The target was a cell-cycle regulation histidine triad (HIT) protein from Bacillota: MSNNDNCVFCNPENEKRQNEILSNESCIFFQMPQEILIGSGLIVPRRHRVNVFELTDKEWNDTFSLVKEVKEHLDRLHNPDGYNLQWNTNGAAGQHLFHSHLHVIPRFVDEPLVGKDLRSFLGKEDNRRKSVV

The starting binder was an antibody Fv: VH: QVQLVQSGAEVKKPGSSVKVSCKASGGSVKFLAIHWVRQAPGQGLEYLGYINFYEDYANYNEKFKGRVTITADKSTSTAYMELSSLRSEDTAVYYCARSNQNTQDLGPDYWGQGTMVTVSS VL: DVVMTQSPLSLPVTLGQPASISCRSSQSLLNEFGNVALYWFQQRPGQSPRRLIYKASNRFSGVPDRFSGSGSGTDFTLKISRVEAEDVGVYYCMQAVEFPYTFGQGTKLEIK

The two are predicted to dock like this:
């Protein structure tokens, strides 16, 4: 096992609650049990790529193809009102696991935070960079 | 075998700085993260921050922002924590602990032996 | 910051009897991967903390099977099925869902 021996995306058998839901040649959509973000899951490359910018063209195209299949699947199961699609790249953006993962997050009109996105939290005055005039 | 070895005890005057080292051995450093935690005498554990070795990204508990600097040296597998403008209430044992950011287990697993820092006038 | 509240703060126990320590968080500890980011540490007198439990219920390597963790959401429990003399020390819970990571106050376990 390379430097990826503890990675649950490279070794899916290491996390029994993680379910492979859909896949294609290069990518897998995984879900874990969720109580708040209903239907959410992760699209990851089968190969260990640290972040989205390390994906090959094939992996990128397969990610795009798979996200469309995932949307159709989640539409049938949950009928969400919208989606957030998000990569976090590097620690400054909140990346904690160094195997690239696209968050697929269904959204519903009855959420207390309906209509809120990443900019709603990051764009506040108290997040002004100290070093930029 | 995973092991964290910290630098020795230090006695410092108020207003000075201290730099504690933490050398990791027995594992890969590529996705290593080193956490820093302190414990004042007779008190509980207090989280200071961490650094990941992959990108040299350090994140700090806001309580200590401006006084603490955490750095890493991949070539020696060593992390450093520097605390400036020392006060008597900074007297504590300073621990390092590790995690592997190539897993979904982000919490500390193995801990160093601790470094006593005494701030006295 | 996520507040971690332990109960009791002092726990005298008779040798061979069970012990139970509660930890409550101010918000859910379920992270973006679906894991419960709750940890238990033991600190014996004069020693560094030692990891007992990770992800709420998984026993870390080398930890005796008399230690078990349970719970979900905001309520968590560490149990010791039969307390031994070597179990004396302070037990801490910790969350790793939201930075800065935070600890409970500690529970001092003593033999009475």
């Amino acid at each position: 096992m390379s430097n990826n021996d503890n990675c649950v995306f490279c070794n899916p058998e290491n996390e029994k609650r993680q379910n492979e839901i859909l896949s294609n040649e290069s990518c897998i959509f995984f879900q874990m049990p969720q109580e708040i973000l209903i239907g959410s899951g992760l699209i990851v490359p089968r190969r260990h790529r640290v972040n989205v910018f390390e994906l090959t063209d094939k992996e990128w195209n397969d990610t795009f193809s798979l996200v469309k299949e995932v949307k159709e699947h989640l539409d049938r199961l949950h009928n969400p009102d919208g989606y957030n699609l998000q990569w976090n790249t590097n620690g400054a953006a909140g990346q904690h696991l160094f195997h690239s993962h696209l968050h697929v997050i269904p959204r519903f009109v009855d959420e207390p935070l309906v209509g809120k996105d990443l900019r709603s939290f990051l764009g506040k005055e108290d997040n002004r960079r100290k070093s930029v005039v | 075998q995973v092991q964290l070895v910290q630098s020795g005890a230090e006695v410092k005057k108020p207003g000075s700085s201290v730099k504690v080292s933490c050398k990791a051995s027995g594992g890969s450093v590529k996705f290593l993260a080193i956490h820093w935690v302190r414990q004042a005498p007779g008190q509980g554990l207090e989280y200071l921050g961490y650094i990941n070795f992959y990108e040299d990204y350090a994140n700090y508990n806001e309580k200590f922002k401006g006084r603490v600097t955490i750095t890493a040296d991949k070539s020696t597998s060593t992390a450093y924590m520097e605390l400036s403008s020392l006060r008597s209430e900074d007297t504590a044992v300073y621990y390092c602990a590790r995690s592997n950011q190539n897993t979904q287990d982000l919490g500390p697993d193995y801990w160093g032996q601790g470094t006593m820092v005494t701030v006295s006038s | 910051d996520v507040v971690m509240t332990q109960s009791p703060l002092s726990l005298p126990v008779t040798l061979g009897q069970p012990a139970s320590i509660s930890c409550r968080s101010s918000q859910s500890l379920l992270n973006e991967f679906g894991n419960v980011a709750l940890y238990w540490f033991q600190q014996r007198p004069g020693q560094s903390p030692r990891r007992l439990i990770y992800k709420a219920s998984n026993r870390f390597s080398g930890v005796p099977d008399r230690f078990s963790g349970s719970g979900s959401g905001t309520d968590f429990t560490l149990k010791i099925s039969r307390v031994e003399a070597e179990d004396v020390g302070v037990y801490y819970c910790m969350q790793a869902v939201e930075f800065p990571y935070t600890f409970g106050q500690g529970t001092k376990l003593e033999i009475k």

Binder residues carry the prefix H: or L: for the heavy or light chain and are numbered sequentially along each chain, rather than by an antibody scheme. Target residues have no prefix.

The site consisted mostly of loops. CDR-H1 and CDR-H2 covered V50, F98 and the stretch from N90 to A92, while CDR-H3 reached N6, C7, V8, H48, H96 and F98. CDR-L1 met R17, L97, H101 and the strand residues L42 and H103. All structures and binding effects described here, however plausible, were computed rather than measured.

Each mutant was made from and compared with the baseline, meaning the best design up to that point.

## Mutant 1: H:Y57H

The CDR-H2 swap H:Y57H came out behind in the prediction. Histidine lay against G91 and A92 just as tyrosine had, and H:E55 gained a contact with F98, so the contacts did not explain the setback. The larger tyrosine ring may have covered these small residues better.

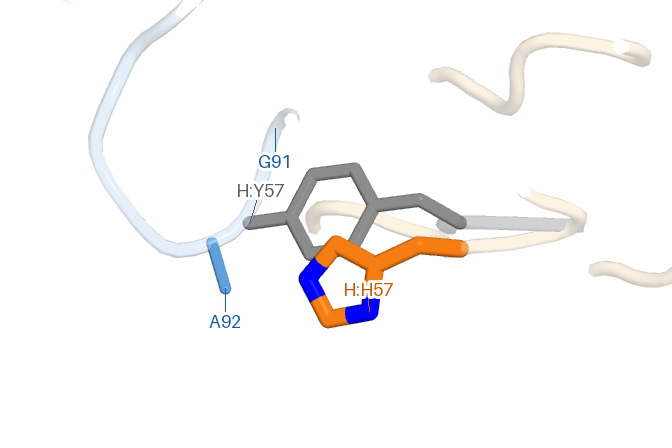
H:Y57H beside G91 and A92, with the old side chain gray, the new one orange and target residues blue. Dashes in these pictures mark polar contacts in a single prediction; a bond that most other predictions lack is treated as absent in the text.

## Mutant 2: H:T103Y and L:G34L

With H:T103Y in CDR-H3 and L:G34L in CDR-L1, predicted binding was far weaker. H:T103 had rested against N6, and the backbone of L:G34 had hydrogen-bonded to R17. The mutant could not be placed reliably on the target. Both swaps added bulk, which suggested crowding, but neither could be blamed individually.

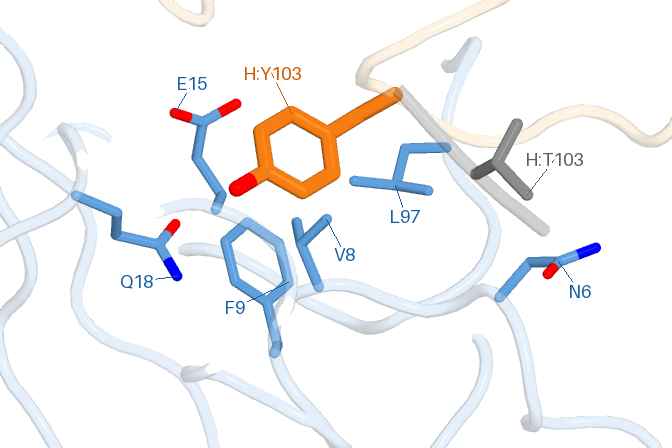
H:T103Y, overlaid on the baseline pose, near N6, V8, F9, E15, Q18 and L97.

## Mutant 3: H:F31R and H:Y54G

Together, H:F31R in CDR-H1 and H:Y54G in CDR-H2 were predicted to impair binding severely. Both original rings had packed against V50 and F98, and without them the binding orientation became uncertain. A charged arginine and a glycine with no side chain were probably poor cover for this hydrophobic patch.

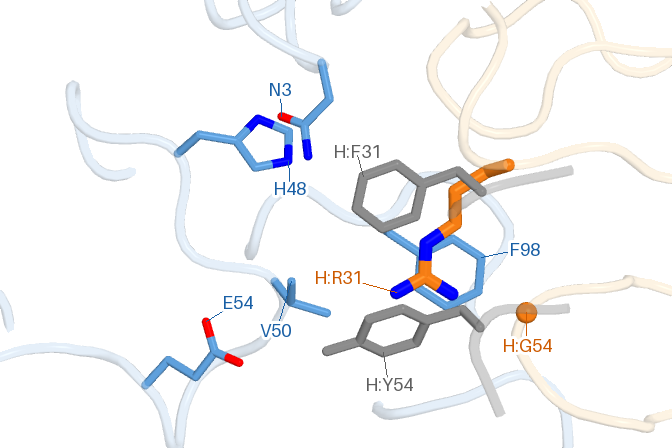
H:F31R and H:Y54G with target residues H48, V50, E54 and F98.

## Mutant 4: L:N58D

The modelled interface improved with L:N58D in CDR-L2, and this mutant became the baseline. Asparagine had made no consistent target contact, whereas the similarly sized aspartate formed a salt bridge with R17. Elsewhere, L:E32 gained a hydrogen bond to H96, L:N35 lost its bond to R17, and the positive L:K55 now lay near that arginine. The added negative charge apparently outweighed these costs.

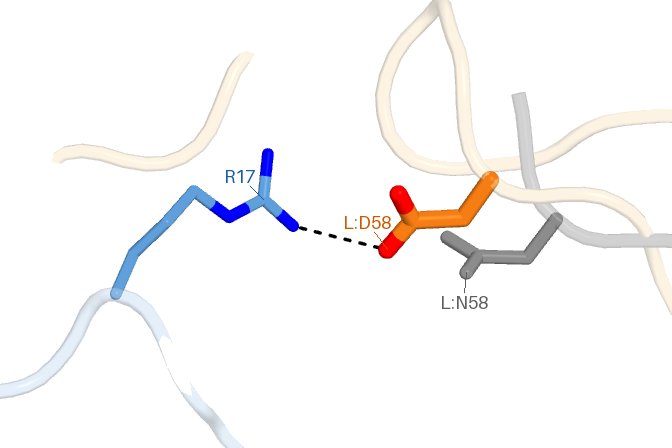
L:N58D beside target residue R17.

## Mutant 5: H:Y54V and H:E55I

The CDR-H2 pair H:Y54V and H:E55I fell far behind in the prediction. Tyrosine had covered V50 and F98, while glutamate had leaned on N90 and hydrogen-bonded to the G91 backbone. No dependable arrangement of the complex emerged. Valine offered less surface and the isoleucine side chain could not accept a hydrogen bond, so either swap might have done the damage.

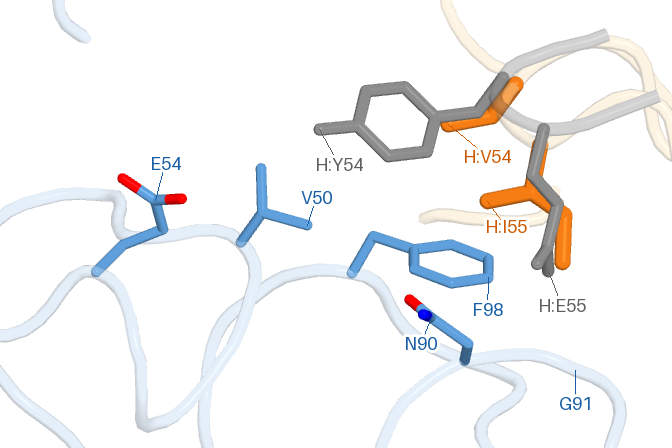
H:Y54V and H:E55I with V50, E54, N90, G91 and F98 of the target.

## Mutant 6: H:N100I and H:N102G

Predicted binding was weaker after the CDR-H3 swaps H:N100I and H:N102G. H:N100 had only grazed N6, and isoleucine found no lasting partner. H:N102 had packed against C7 and shared a backbone hydrogen bond with V8, whereas glycine merely brushed N6, C7 and L97. New packing of H:E55 on F98 and H:Q104 on L97 was accompanied by loss of the bond from L:E32 to H96. Glycine may have loosened the loop, although its effect was not isolated.

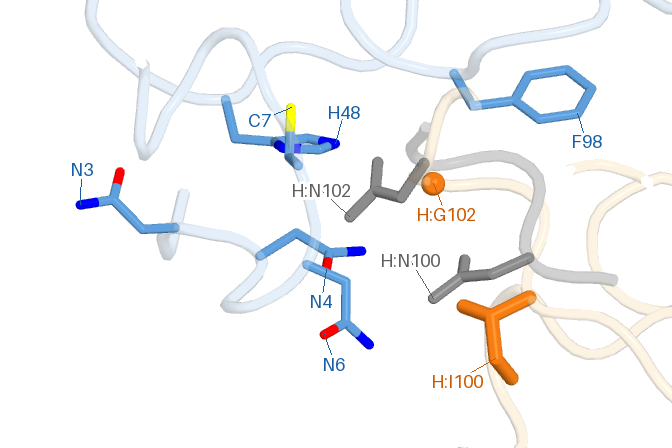
H:N100I and H:N102G near N4, N6, C7, H48 and F98.

## Mutant 7: H:E55D and H:N100S

Combining H:E55D with H:N100S gave stronger predicted binding, and both swaps were carried forward. The shorter aspartate kept the contact with N90 and the hydrogen bond to the G91 backbone. Serine turned a glancing contact with N6 into a hydrogen bond. Nearby, H:N102 gained a hydrogen bond to N4 and packing against N6, and H:T103 settled against V8, although H:N52 lost touch with F98. A closer fit of CDR-H3 was a plausible cause, but the credit belonged to the pair.

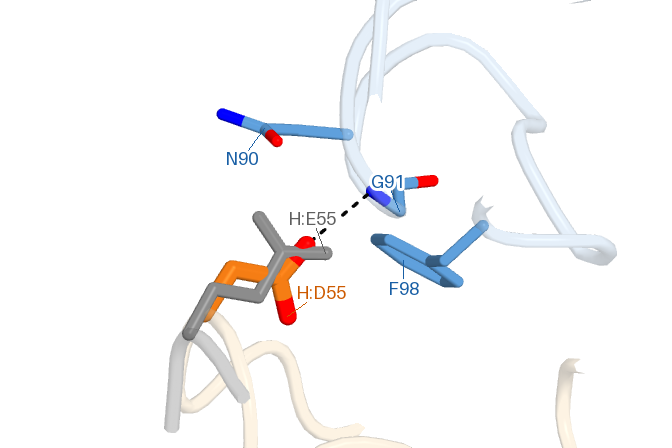
H:E55D alongside N90, G91 and F98.

## Mutant 8: H:Q101W and L:K55Y

With H:Q101W in CDR-H3 and L:K55Y in CDR-L2, the modelled interface deteriorated sharply. Tryptophan preserved glutamine's packing and backbone hydrogen bond with F98 and also reached H96. In addition, H:Y50 bonded to H96 and H:N52 regained F98, while L:E32 lost its bond to H96.

In the baseline, L:K55 had lain against R17 and formed a salt bridge with E15, but tyrosine scarcely reached E15. Losing that charge pair may have outweighed the new contacts, or the bulky tryptophan may have disturbed the surroundings of H96.

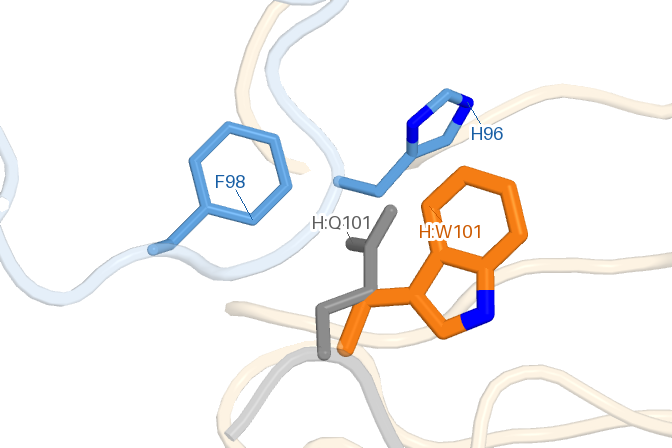
H:Q101W next to target residues H96 and F98.

## Mutant 9: H:Y57G

H:Y57G was predicted to impair binding. Removing the ring abolished the packing against G91 and A92. Taken with the histidine mutant, this suggested that the loop was better served by tyrosine's broad aromatic face.

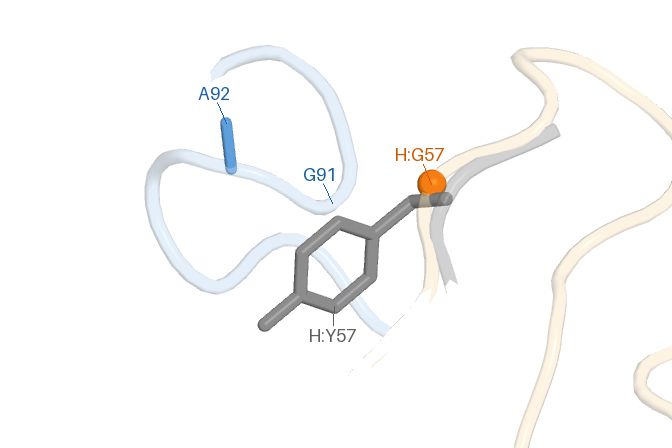
H:Y57G beside G91 and A92.

## Mutant 10: L:N35W

The CDR-L1 swap L:N35W came out behind the baseline in the prediction. Asparagine had only skimmed E15, R17 and M32. Tryptophan packed against M32, and L:L30 met I36, but L:E32 again lost its hydrogen bond to H96. The large ring may have gained hydrophobic contact at the price of shifting the loop.

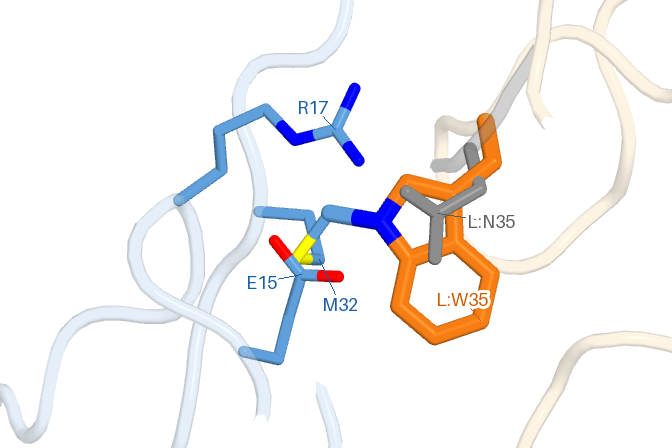
L:N35W among E15, R17 and M32.

## Mutant 11: H:N102D

H:N102D left predicted binding essentially unchanged, and the baseline stood. Aspartate retained the hydrogen bond to N4, the packing against N6 and C7, and the backbone bond with V8. It gave up a hydrogen bond to N6 and added packing against N4, while H:T103 slipped away from V8. The position seemed to tolerate a negative charge.

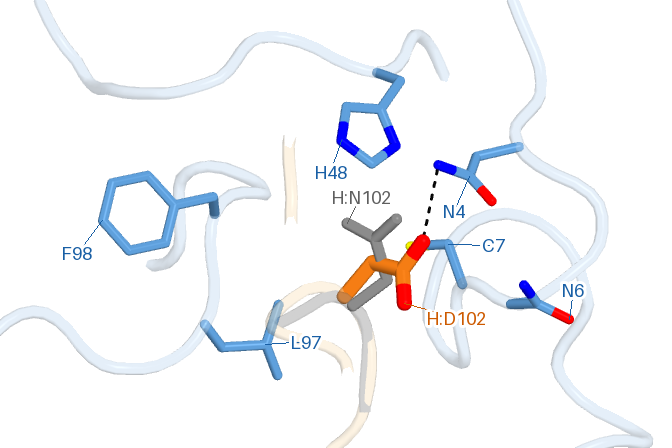
H:N102D with N4, N6, C7, H48, L97 and F98 of the target.

## Mutant 12: H:D55S

Predicted binding became much weaker with H:D55S. Aspartate had touched N90 and hydrogen-bonded to the G91 backbone, whereas the serine mutant yielded no trustworthy pose. Since both glutamate and aspartate had served here, serine probably lacked the reach or the strong hydrogen-bond acceptance of a carboxylate.

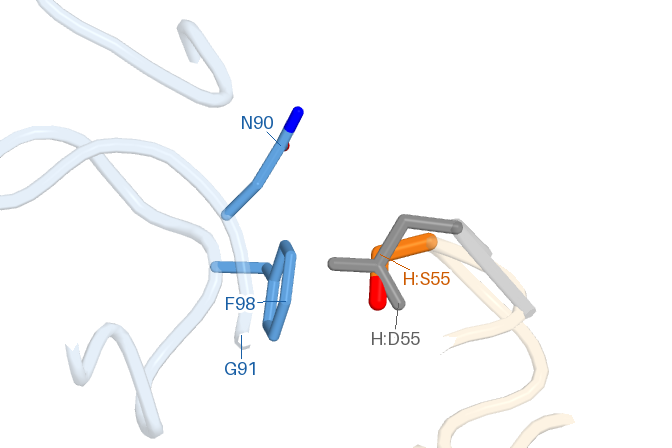
H:D55S, overlaid on the baseline pose, near N90, G91 and F98.

## Mutant 13: H:T103S

H:T103S finished about level in the prediction and was not retained. Threonine had packed against V8, while serine made only slight contact with V8 and L97, and H:N102 lost its packing against N6. The threonine methyl group therefore appeared to contribute little.

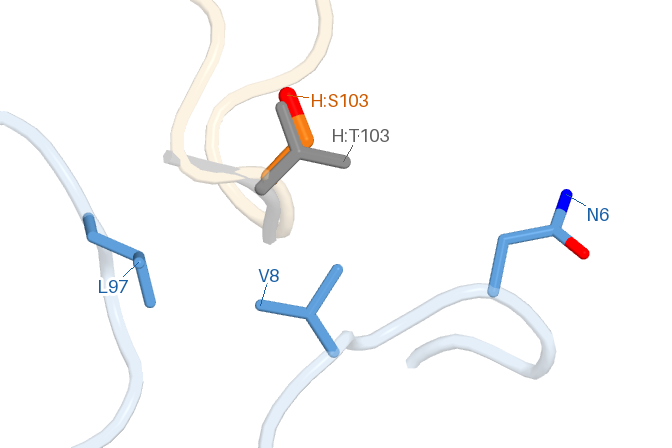
H:T103S near target residues N6, V8 and L97.

## Mutant 14: H:N102L and L:N31D

H:N102L in CDR-H3 and L:N31D in CDR-L1 were jointly predicted to improve binding, and both entered the baseline. Leucine kept the packing against N6 and C7 and the backbone bond with V8, but gave up the hydrogen bonds to N4 and N6. Neither L:N31 nor L:D31 had a stable target contact. L:L30 gained packing against I36, while H:T103 lost its hold on V8.

The contacts did not clearly explain the gain. Leucine may have buried more nonpolar surface, or aspartate may have acted indirectly on CDR-L1.

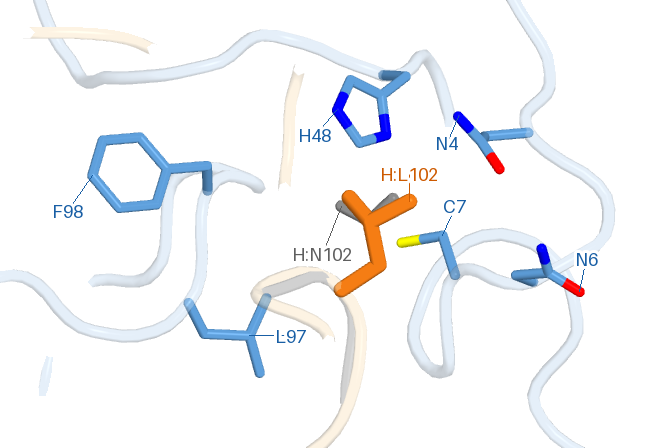
H:N102L with N4, N6, C7, H48, L97 and F98 of the target.

## What the predictions favored

Mutant 14 was the best design overall, far ahead of the start in predicted binding. It carried H:E55D, H:N100S, H:N102L, L:N31D and L:N58D, and its interface was modelled with confidence.

Its sequence was: VH: QVQLVQSGAEVKKPGSSVKVSCKASGGSVKFLAIHWVRQAPGQGLEYLGYINFYDDYANYNEKFKGRVTITADKSTSTAYMELSSLRSEDTAVYYCARSSQLTQDLGPDYWGQGTMVTVSS VL: DVVMTQSPLSLPVTLGQPASISCRSSQSLLDEFGNVALYWFQQRPGQSPRRLIYKASDRFSGVPDRFSGSGSGTDFTLKISRVEAEDVGVYYCMQAVEFPYTFGQGTKLEIK

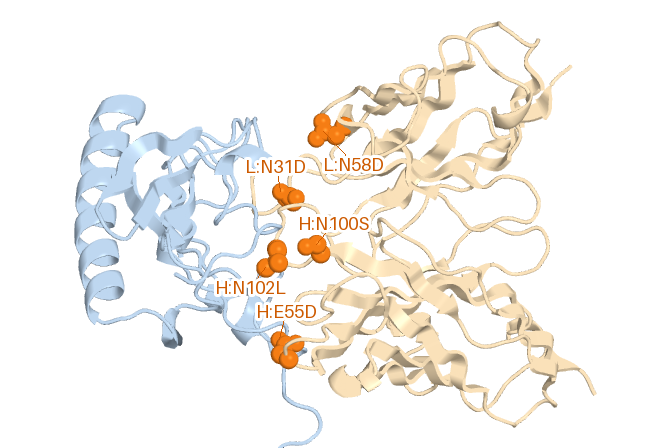
The whole final complex, with the target pale blue, the binder pale orange and side chains that differ from the start as orange spheres.

The predictions favored aromatic rings at H:F31 and H:Y54 over V50 and F98, although these were changed only in double swaps, and tyrosine at H:Y57 over G91 and A92. L:F33 covered L42, L97 and H101 but was never varied.

Acidic side chains were preferred at H:D55, facing the G91 backbone, and at L:D58, facing R17. The best design also kept the positive L:K55 opposite E15. In CDR-H3, it paired a small polar H:S100 with backbone hydrogen bonds from H:Q101 to F98 and from H:L102 to V8. The latter position accepted medium-sized side chains, polar or nonpolar, that could pack against N6 and C7.

The predictions argued against shrinking the aromatic residues, removing the carboxylate at H:D55, or introducing large rings into CDR-H3 and CDR-L1 at the positions tried. Extra packing alone was no assurance of progress: every mutant that gained it while losing the hydrogen bond from L:E32 to H96 had weaker predicted binding.